Our target was a histidine kinase from Methylophilaceae, possibly a single domain of it: MKTLQQVLSHKTHQGIISITPNRPVYDALVILAEYKIGALAVIKDGELVGIFSERDYAREVILKGRSSKTTPISDVMTEKVITGKPSDLVESAMSTMLEKRIRHLPVVENGKMLGMLSIGDILKETISYQQELIKQLESYIHS

We began with this 66-residue minibinder: MLSPEERRRLRARLRRRAGLILRRLRQFVIEDPDGPADRAEFRRHGIEVPEAIATAERWYRRLSRQ

Modelled complex:
């Protein structure tokens, strides 16, 4: 069973994709579109201070009639960020994300963000591992 | 080679994992108002949710019969 660090290591060659909280929502949307991702880490002075996601945009900007060009990310971002450790198991992270109803999990060690995993990343690994184990069991049953 | 008891324990563990995967797919996708967005995210990872659910159901049934 993989750790969060192992899943991160297979995901991308780029550094952490982030934005500062004083930038307008519009700038965040450009970044999300450019990298084809659903959420950004919000970092101030090297510290993770929030997450801004497509869901935050829909719920806090569009549905509330705010302008993306004038609304700072700090006004609409998710500030109570639940994080994982690199040594955490994928299966444990999936349970946490389901219970807390979160779709993105920053991975943090010693105050430093190492990357961020989506529920899609976690689910793909969970399904792949189950398939591997079942193939092993099936090989035994039919041998 | 696994003993009969080791095989039984492995099968039971895999059945529990299949049930957990199935419950989590249903809770995220069917029971959550954000299900359409979650389906898009899963599709970016090569996961078609109805197929994944059907697969997990097949795993659970097969592991329960033996």
């Amino acid at each position: 069973m993989k750790t969060l660090q192992q899943v991160l290591s297979h995901k991308t060659h780029q550094g952490i994709i982030s934005i500062t909280p004083n930038r307008p929502v519009y700038d965040a949307l450009v970044i999300l579109a450019e990298y084809k991702i659903g959420a950004l880490a919000v970092i101030k002075d090297g510290e993770l201070v929030g997450i801004f996601s497509e869901r935050d945009y829909a719920r806090e900007v569009i549905l509330k009639g705010r302008s993306s060009k004038t609304t700072p990310i700090s006004d609409v971002m998710t500030e109570k960020v639940i994080t994982g450790k690199p040594s955490d198991l994928v299966e444990s992270a999936m349970s946490t994300m389901l219970e807390k109803r979160i779709r993105h999990l920053p991975v943090v060690e010693n105050g430093k963000m190492l990357g961020m995993l989506s529920i899609g990343d976690i689910l793909k690994e969970t399904i792949s591992y189950q398939q591997e184990l079942i193939k092993q069991l099936e090989s035994y049953i039919h041998s | 080679m696994l003993s009969p008891e080791e095989r039984r324990r492995l099968r039971a563990r895999l059945r529990r994992r299949a049930g957990l995967i199935l419950r989590r797919l249903r809770q995220f996708v069917i029971e959550d108002p954000d299900g359409p967005a979650d389906r898009a995210e899963f599709r970016r990872h090569g996961i078609e949710v109805p197929e994944a659910i059907a697969t997990a159901e097949r795993w659970y049934r097969r592991l329960s019969r033996q």

The site was mostly helical. The target's Met94, Met97, Leu98, Ile119 and Leu123 formed a greasy patch, and a nonpolar stripe continued through Ile127, Leu133, Ile134 and Leu137, interrupted by Gln130. Charged residues lined the edges. The binder laid its first helix along this surface, its second beside the target's Gly120, and its third near Ile134. Below, residues numbered above 66 are the target's, and the rest are the binder's unless stated otherwise.

All structures and outcomes were computed, not measured, with each effect judged by comparing predicted interfaces.

We started with Arg7Asp+Arg17Phe+Leu25Tyr, all in the first helix. Arg7 had no lasting contact, and Leu25 rested on the target's Leu123. Arg17 formed a salt bridge with Glu91, hydrogen-bonded to Gln130 and the Thr126 backbone, and lay against Tyr129. The variant's complex was predicted to be far looser than that of the working design, our best so far. No reliable pose emerged, but phenylalanine cannot reproduce arginine's polar bonds, which may have contributed.

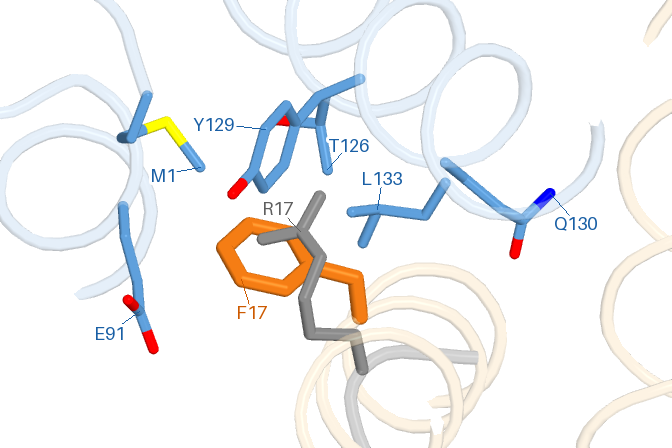
Arg17Phe, with the old side chain gray, the new one orange, and target residues including Glu91, Tyr129 and Gln130 blue. Each close-up shows one of several predicted models, with close polar atoms joined by dashes; the description keeps to bonds found in a majority of the models.

Next came Leu20Arg+Phe28Val+Gln66Phe. In the first helix, Leu20 grazed Glu91, while Phe28 nestled among the target's Met97, Leu98, Arg103 and Ile119. The terminal Gln66 had no regular partner. Carrying these swaps, the binder formed a weaker modelled interaction than the working design. Arg20 gained a salt bridge to Glu91 and Phe66 stayed free, but Val28 only brushed Leu98 and Arg103. Valine was probably too short to cover the patch.

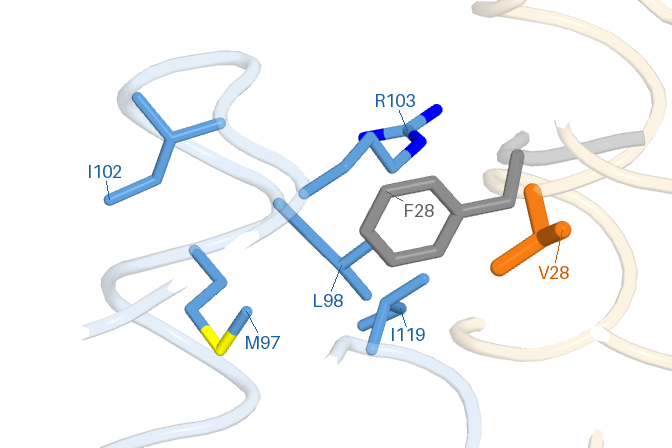
Phe28Val beside the target's Met97, Leu98, Arg103 and Ile119.

Leu2Val+His45Tyr+Arg62Lys changed three separate regions. Leu2, in the opening loop, touched the target's Tyr140. His45, in the second helix, sat against Gly120 and Lys124 and hydrogen-bonded to Asp121. Arg62, in the third, paired with Glu138. In our computational screen, this variant was predicted to weaken binding greatly. Its placement was uncertain, so crowding by the larger tyrosine remained a guess.

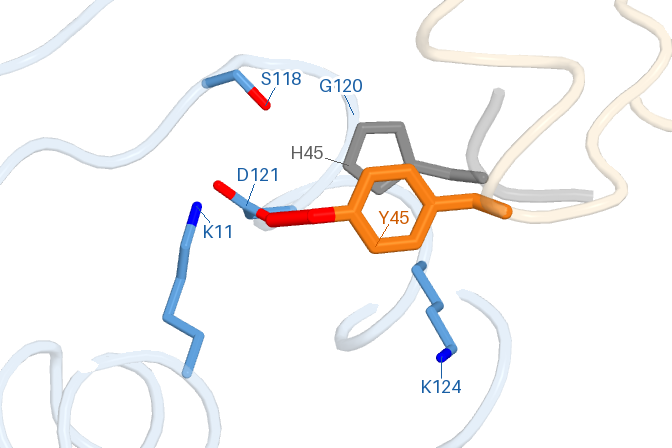
His45Tyr near the target's Gly120, Asp121 and Lys124.

Leu2Phe+Asp34Glu+His45Tyr revisited the contacts with Tyr140 and around Gly120, and lengthened a loop aspartate that bridged to the target's Arg55 and Arg59. With these swaps, the binder was expected to bind far less tightly. Again there was no trustworthy pose. The shared Tyr45 drew suspicion, although it was never tested alone.

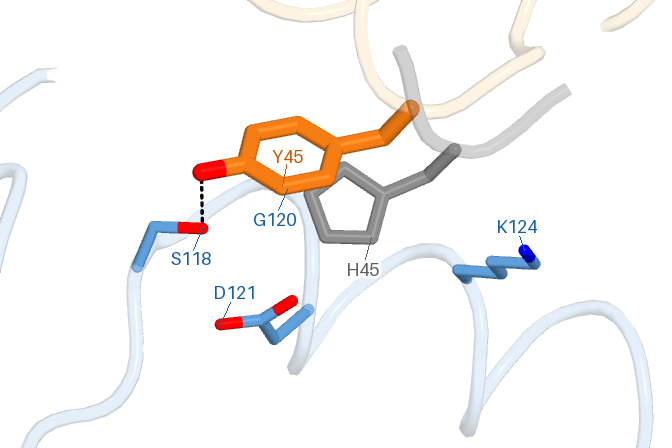
His45Tyr with the target's Ser118, Gly120, Asp121 and Lys124.

Leu14Arg+Asp34Glu+Ile47Met altered that same aspartate and two nonpolar residues. Leu14, in the first helix, lay on the target's Leu133, Ile134 and Leu137, its backbone bonded to Gln130. Ile47, in a loop, met Leu123, Lys124 and Ile127. The resulting complex was predicted to be much looser, and its contacts could not be read with confidence. Putting a charge on the greasy stripe was one plausible cost.

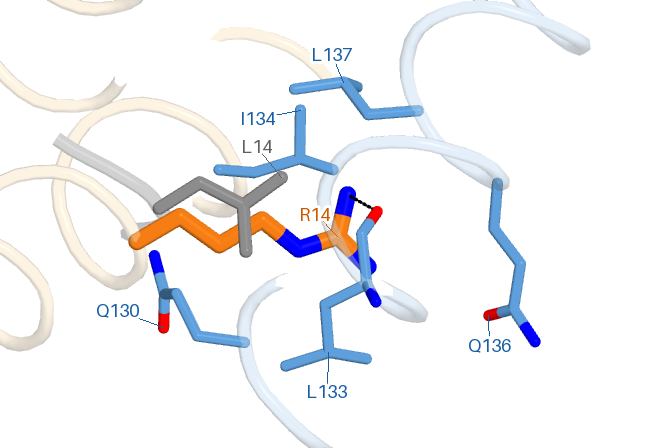
Leu14Arg beside the target's Gln130, Leu133, Ile134 and Leu137.

Arg24Ala+His45Asn+Leu63Asn made one swap in each helix. Arg24 lay across the target's Met94 and Leu98 and hydrogen-bonded to Ser95, His45 bonded to Asp121, and Leu63 skimmed Gln130, Ile134 and Leu137. Carrying this set, the binder formed a far stronger predicted interaction, and the variant became the working design.

Ala24 made only glancing contacts, Asn45 kept Gly120 and Lys124 but lost Asp121, and Asn63 left the interface. Meanwhile, Ile21 reached Leu123, and Arg17 settled against Thr126 and Gln130. Removing a long, charged side chain from the greasy patch may have let the first helix seat better, but no single swap could be credited.

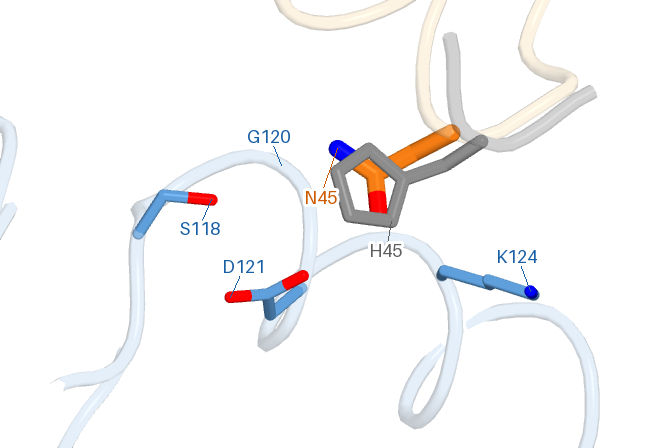
His45Asn near the target's Gly120, Asp121 and Lys124.

On that new background came Gln27Asp+Asn45Leu+Ile47Met. Gln27, in the first helix, touched the target's Leu98 and Arg101 and hydrogen-bonded to the Leu98 backbone. Asn45 and Ile47 both met Lys124, with Ile47 also covering Leu123 and Ile127. Our screen predicted much weaker binding. Asp27 lost the hydrogen bond and Met47 lost Ile127, although Leu45 added a backbone bond to Lys124. Aspartate is shorter than glutamine and cannot donate to a backbone carbonyl, which may have mattered.

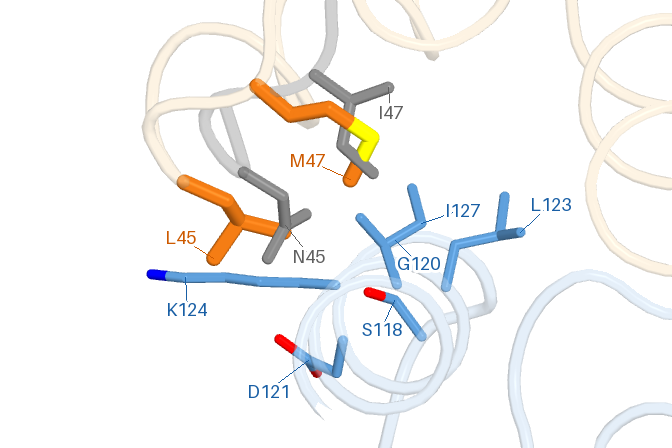
Ile47Met and Asn45Leu beside the target's Gly120, Leu123, Lys124 and Ile127.

Leu10Glu+Arg17Leu+Leu20Trp stayed within the first helix, where Leu10 touched the target's Leu137, Arg17 bonded to Glu91 and Gln130, and Leu20 leaned on Glu91. With these swaps, the binder was expected to hold far less tightly. Trp20 reached Met94, but Glu10 scarcely met the stripe, and Leu17 retained only packing against Tyr129 and Gln130. Losing arginine's polar bonds and placing an acid beside leucines were both likely liabilities.

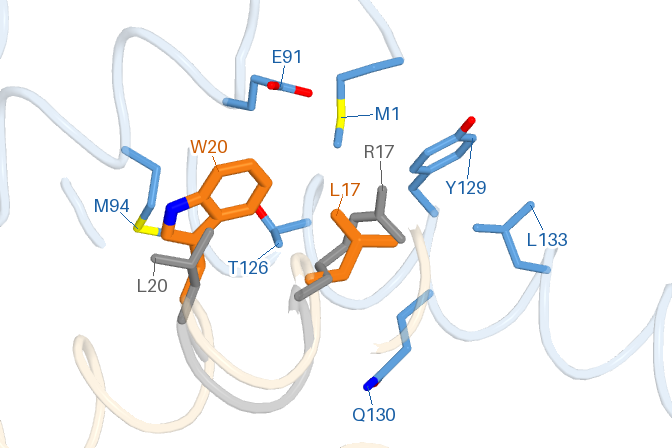
Arg17Leu and Leu20Trp among the target's Glu91, Met94, Tyr129 and Gln130.

Leu14Phe+Arg16Val+Ala24Phe involved the same helix. Leu14 rested on the target's Leu133 and Ile134, Arg16 paired with Glu91, and Ala24 hovered over the greasy patch. The modelled complex was about as tight as the working design's, and the swaps were not kept. Phe14 preserved leucine's contacts, while Phe24 spread across Met94, Met97, Leu98, Ile119, Ile122 and Leu123. However, Val16 gave up the salt bridge and Phe28 lost Leu98, so gains and losses may have cancelled.

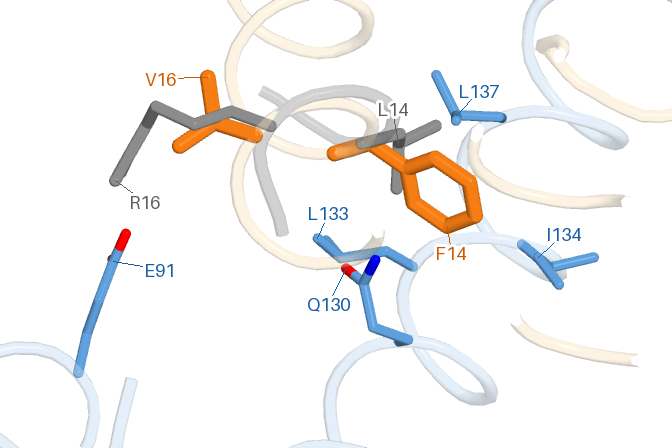
Leu14Phe and Arg16Val with the target's Glu91, Gln130, Leu133 and Ile134.

Then we had Val29Gly+Asp38Ala+Glu41Asp. Val29, in the first helix, made no consistent contact. In the second, Asp38 formed a salt bridge with the target's Arg103, and Glu41 hydrogen-bonded to Ser118. Carrying these swaps, the binder formed a stronger computed interaction, and this became the working design.

Asp41 kept Ser118 and added a hydrogen bond to the Gly120 backbone, despite approaching the similarly charged Asp121. Ala38 surrendered the salt bridge, while Leu10, Leu14 and Phe28 gained packing on Leu133, Leu137 and Met97, respectively. A short acid often suits the exposed backbone at the start of a helix, as around Gly120, though its contribution could not be separated from the others.

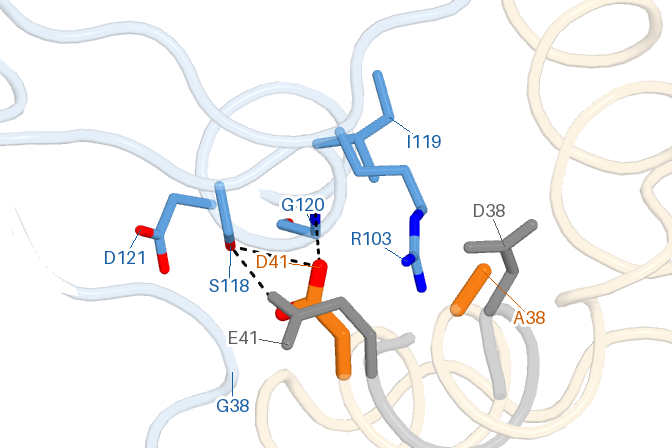
Glu41Asp and Asp38Ala near the target's Arg103, Ser118, Gly120 and Asp121.

Gln27Glu+Asn45Leu+Arg62Ile replaced the residues that bonded to the target's Leu98 backbone, sat against Gly120 and Lys124, and paired with Glu138. In the screen, it was predicted to weaken binding sharply. There was no dependable pose to explain why, but an acid at 27 together with leucine at 45 had now fared poorly twice.

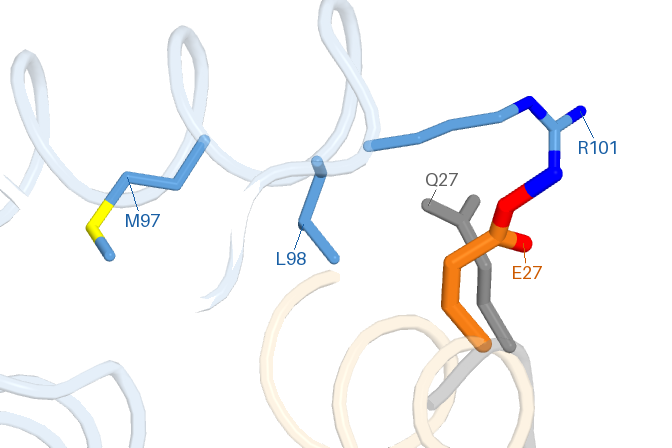
Gln27Glu beside the target's Met97, Leu98 and Arg101.

Gln27Arg+Asn45His+Arg62Glu brought different chemistry to those same contacts. With it, the binder was expected to bind about as tightly, and the working design stayed. Arg27 kept the Leu98 backbone bond despite the nearby positive Arg101, His45 regained Asp121, and Glu62 lost Glu138. This suggested that a hydrogen-bond donor suited position 27, and that the salt bridge at 62 was dispensable in this combination.

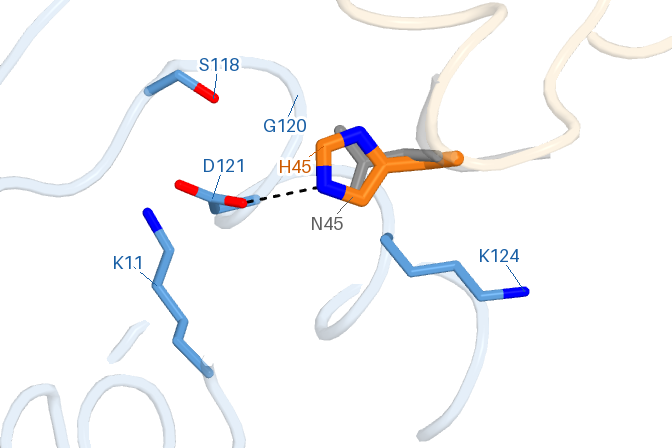
Asn45His with the target's Gly120, Asp121 and Lys124.

Ala24Phe+Arg44Trp+Trp59His spanned the three helices. Ala24 skimmed the greasy patch, Arg44 brushed the target's Lys36, and Trp59 covered Ile127, Gln130, Gln131 and Ile134. This complex was predicted to be far looser than the working design's. Phe24 filled the patch as before, but neither Trp44 nor His59 held on to the target. Since Phe24 had been tolerated earlier, losing the broad ring of Trp59 seemed the likeliest cause.

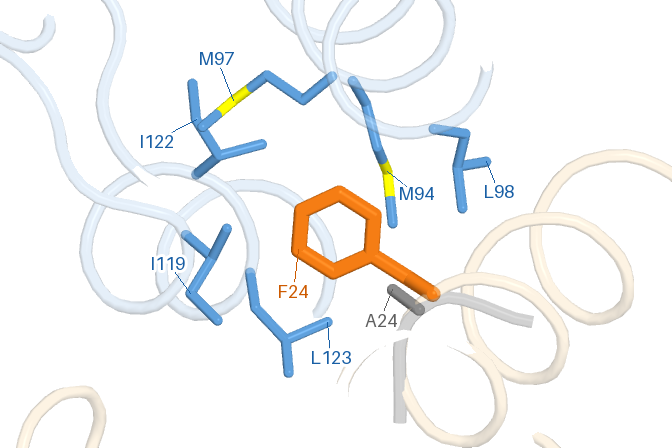
Ala24Phe among the target's Met94, Met97, Leu98, Ile119, Ile122 and Leu123.

In Arg11Leu+Arg23Val+Ala38Leu, the outgoing first-helix arginines lay against the target's Leu137 and Leu98, respectively, and Ala38 just reached Arg103. Carrying these swaps, the binder formed a much weaker predicted interaction. Leu11 kept Leu137 and Val23 nearly lost Leu98. The whole binder moved, with Leu38 landing on Ile127, Ile21 and Leu25 leaving Leu123, and Asp34 losing its bridge to the target's Arg55. The added bulk at 38 may have favored a poorer seating.

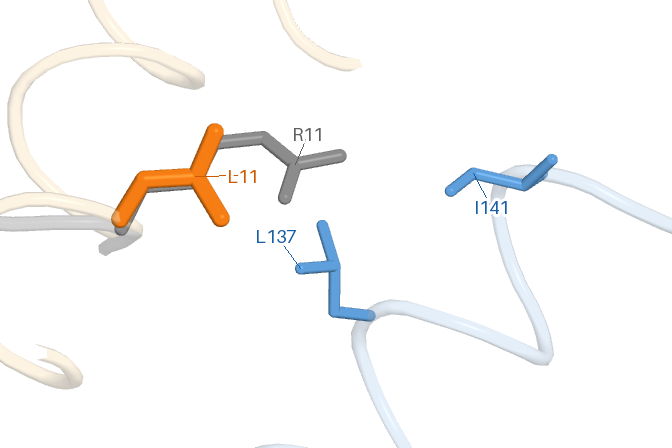
Arg11Leu beside the target's Leu137 and Ile141.

Arg7Met+Leu25Lys+Phe28Trp changed the unengaged Arg7, the leucine on the target's Leu123, and the phenylalanine nestled among Met97, Leu98, Ile102 and Ile119. Our screen predicted a large loss of binding. The binder could not be placed reliably, but burying lysine's charge or fitting a bigger ring could each have been costly.

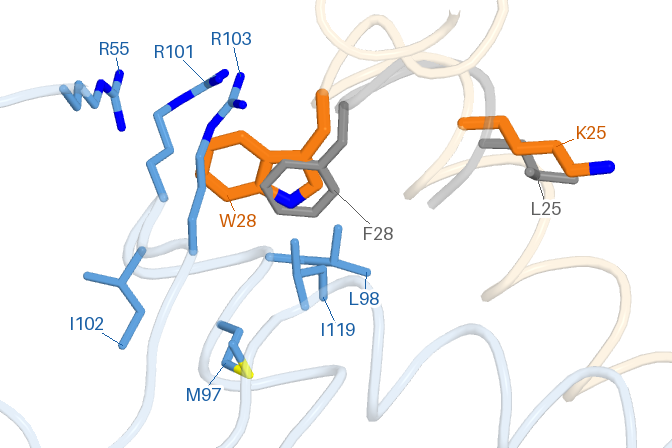
Phe28Trp and Leu25Lys with the target's Met97, Leu98, Arg103 and Ile119.

Leu2Phe+Leu14His+Ala38Arg altered the contact with the target's Tyr140, the packing on Leu133, Ile134 and Leu137, and the light touch on Arg103. With these swaps, the binder was expected to bind much less tightly. No convincing pose was available, though histidine may have been too polar for the stripe, and Arg103 may have repelled Arg38.

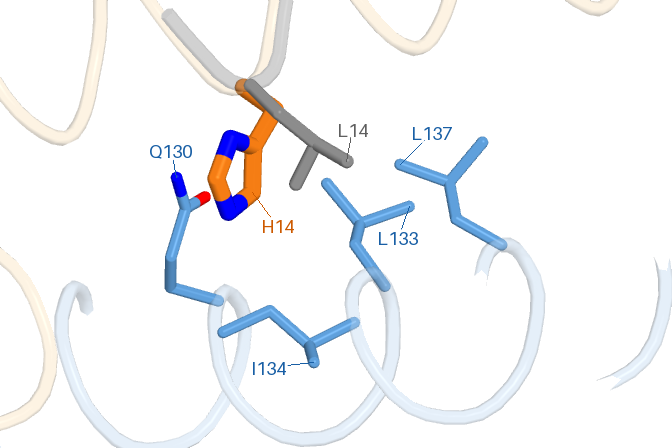
Leu14His beside the target's Gln130, Leu133, Ile134 and Leu137.

The best design overall therefore carried Arg24Ala+Val29Gly+Asp38Ala+Glu41Asp+His45Asn+Leu63Asn, and was predicted to bind far more tightly than the start.

Its sequence was: MLSPEERRRLRARLRRRAGLILRALRQFGIEDPDGPAARADFRRNGIEVPEAIATAERWYRRNSRQ

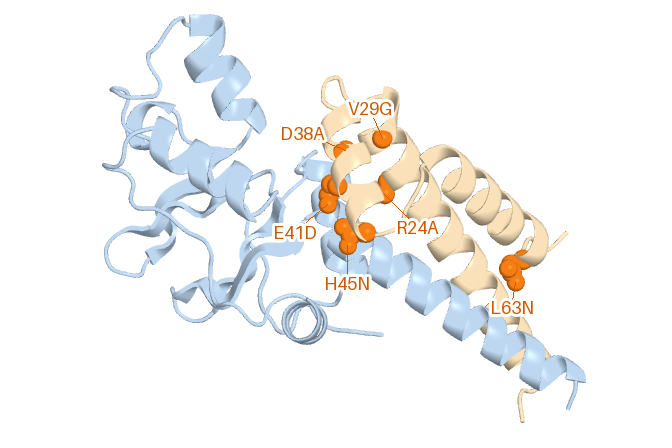
The whole final complex, with the target pale blue, the binder pale orange, and side chains that differ from the start as orange spheres.

So what did this target want from a binder? The predictions favored nonpolar side chains along its greasy surface: Leu10 and Leu14 on the target's Leu133 and Leu137, Ile21, Leu25, Phe42 and Ile47 around Leu123, Phe28 between Met97 and Ile119, and Trp59 across Ile127 and Ile134. Around these sat polar anchors: Arg17 for Glu91 and Gln130, a donor at 27 for the Leu98 backbone, Asp41 for Ser118 and Gly120, and loop aspartates at 32 and 34 facing the target's Arg55 and Arg59. Alanine suited 24 and 38, with phenylalanine also tolerated at 24 in one combination, and either asparagine or histidine served at 45.

The predictions went against variants with charged or polar residues at 10, 14 or 25, nonpolar replacements for Arg17, acids at 27, valine or tryptophan at 28, bulk at 38, tyrosine or leucine at 45, or a smaller ring at 59. Because swaps always came in groups, each of these preferences remained an inference. Taken together, the modelling favored keeping the main anchors and trimming the side chains around them.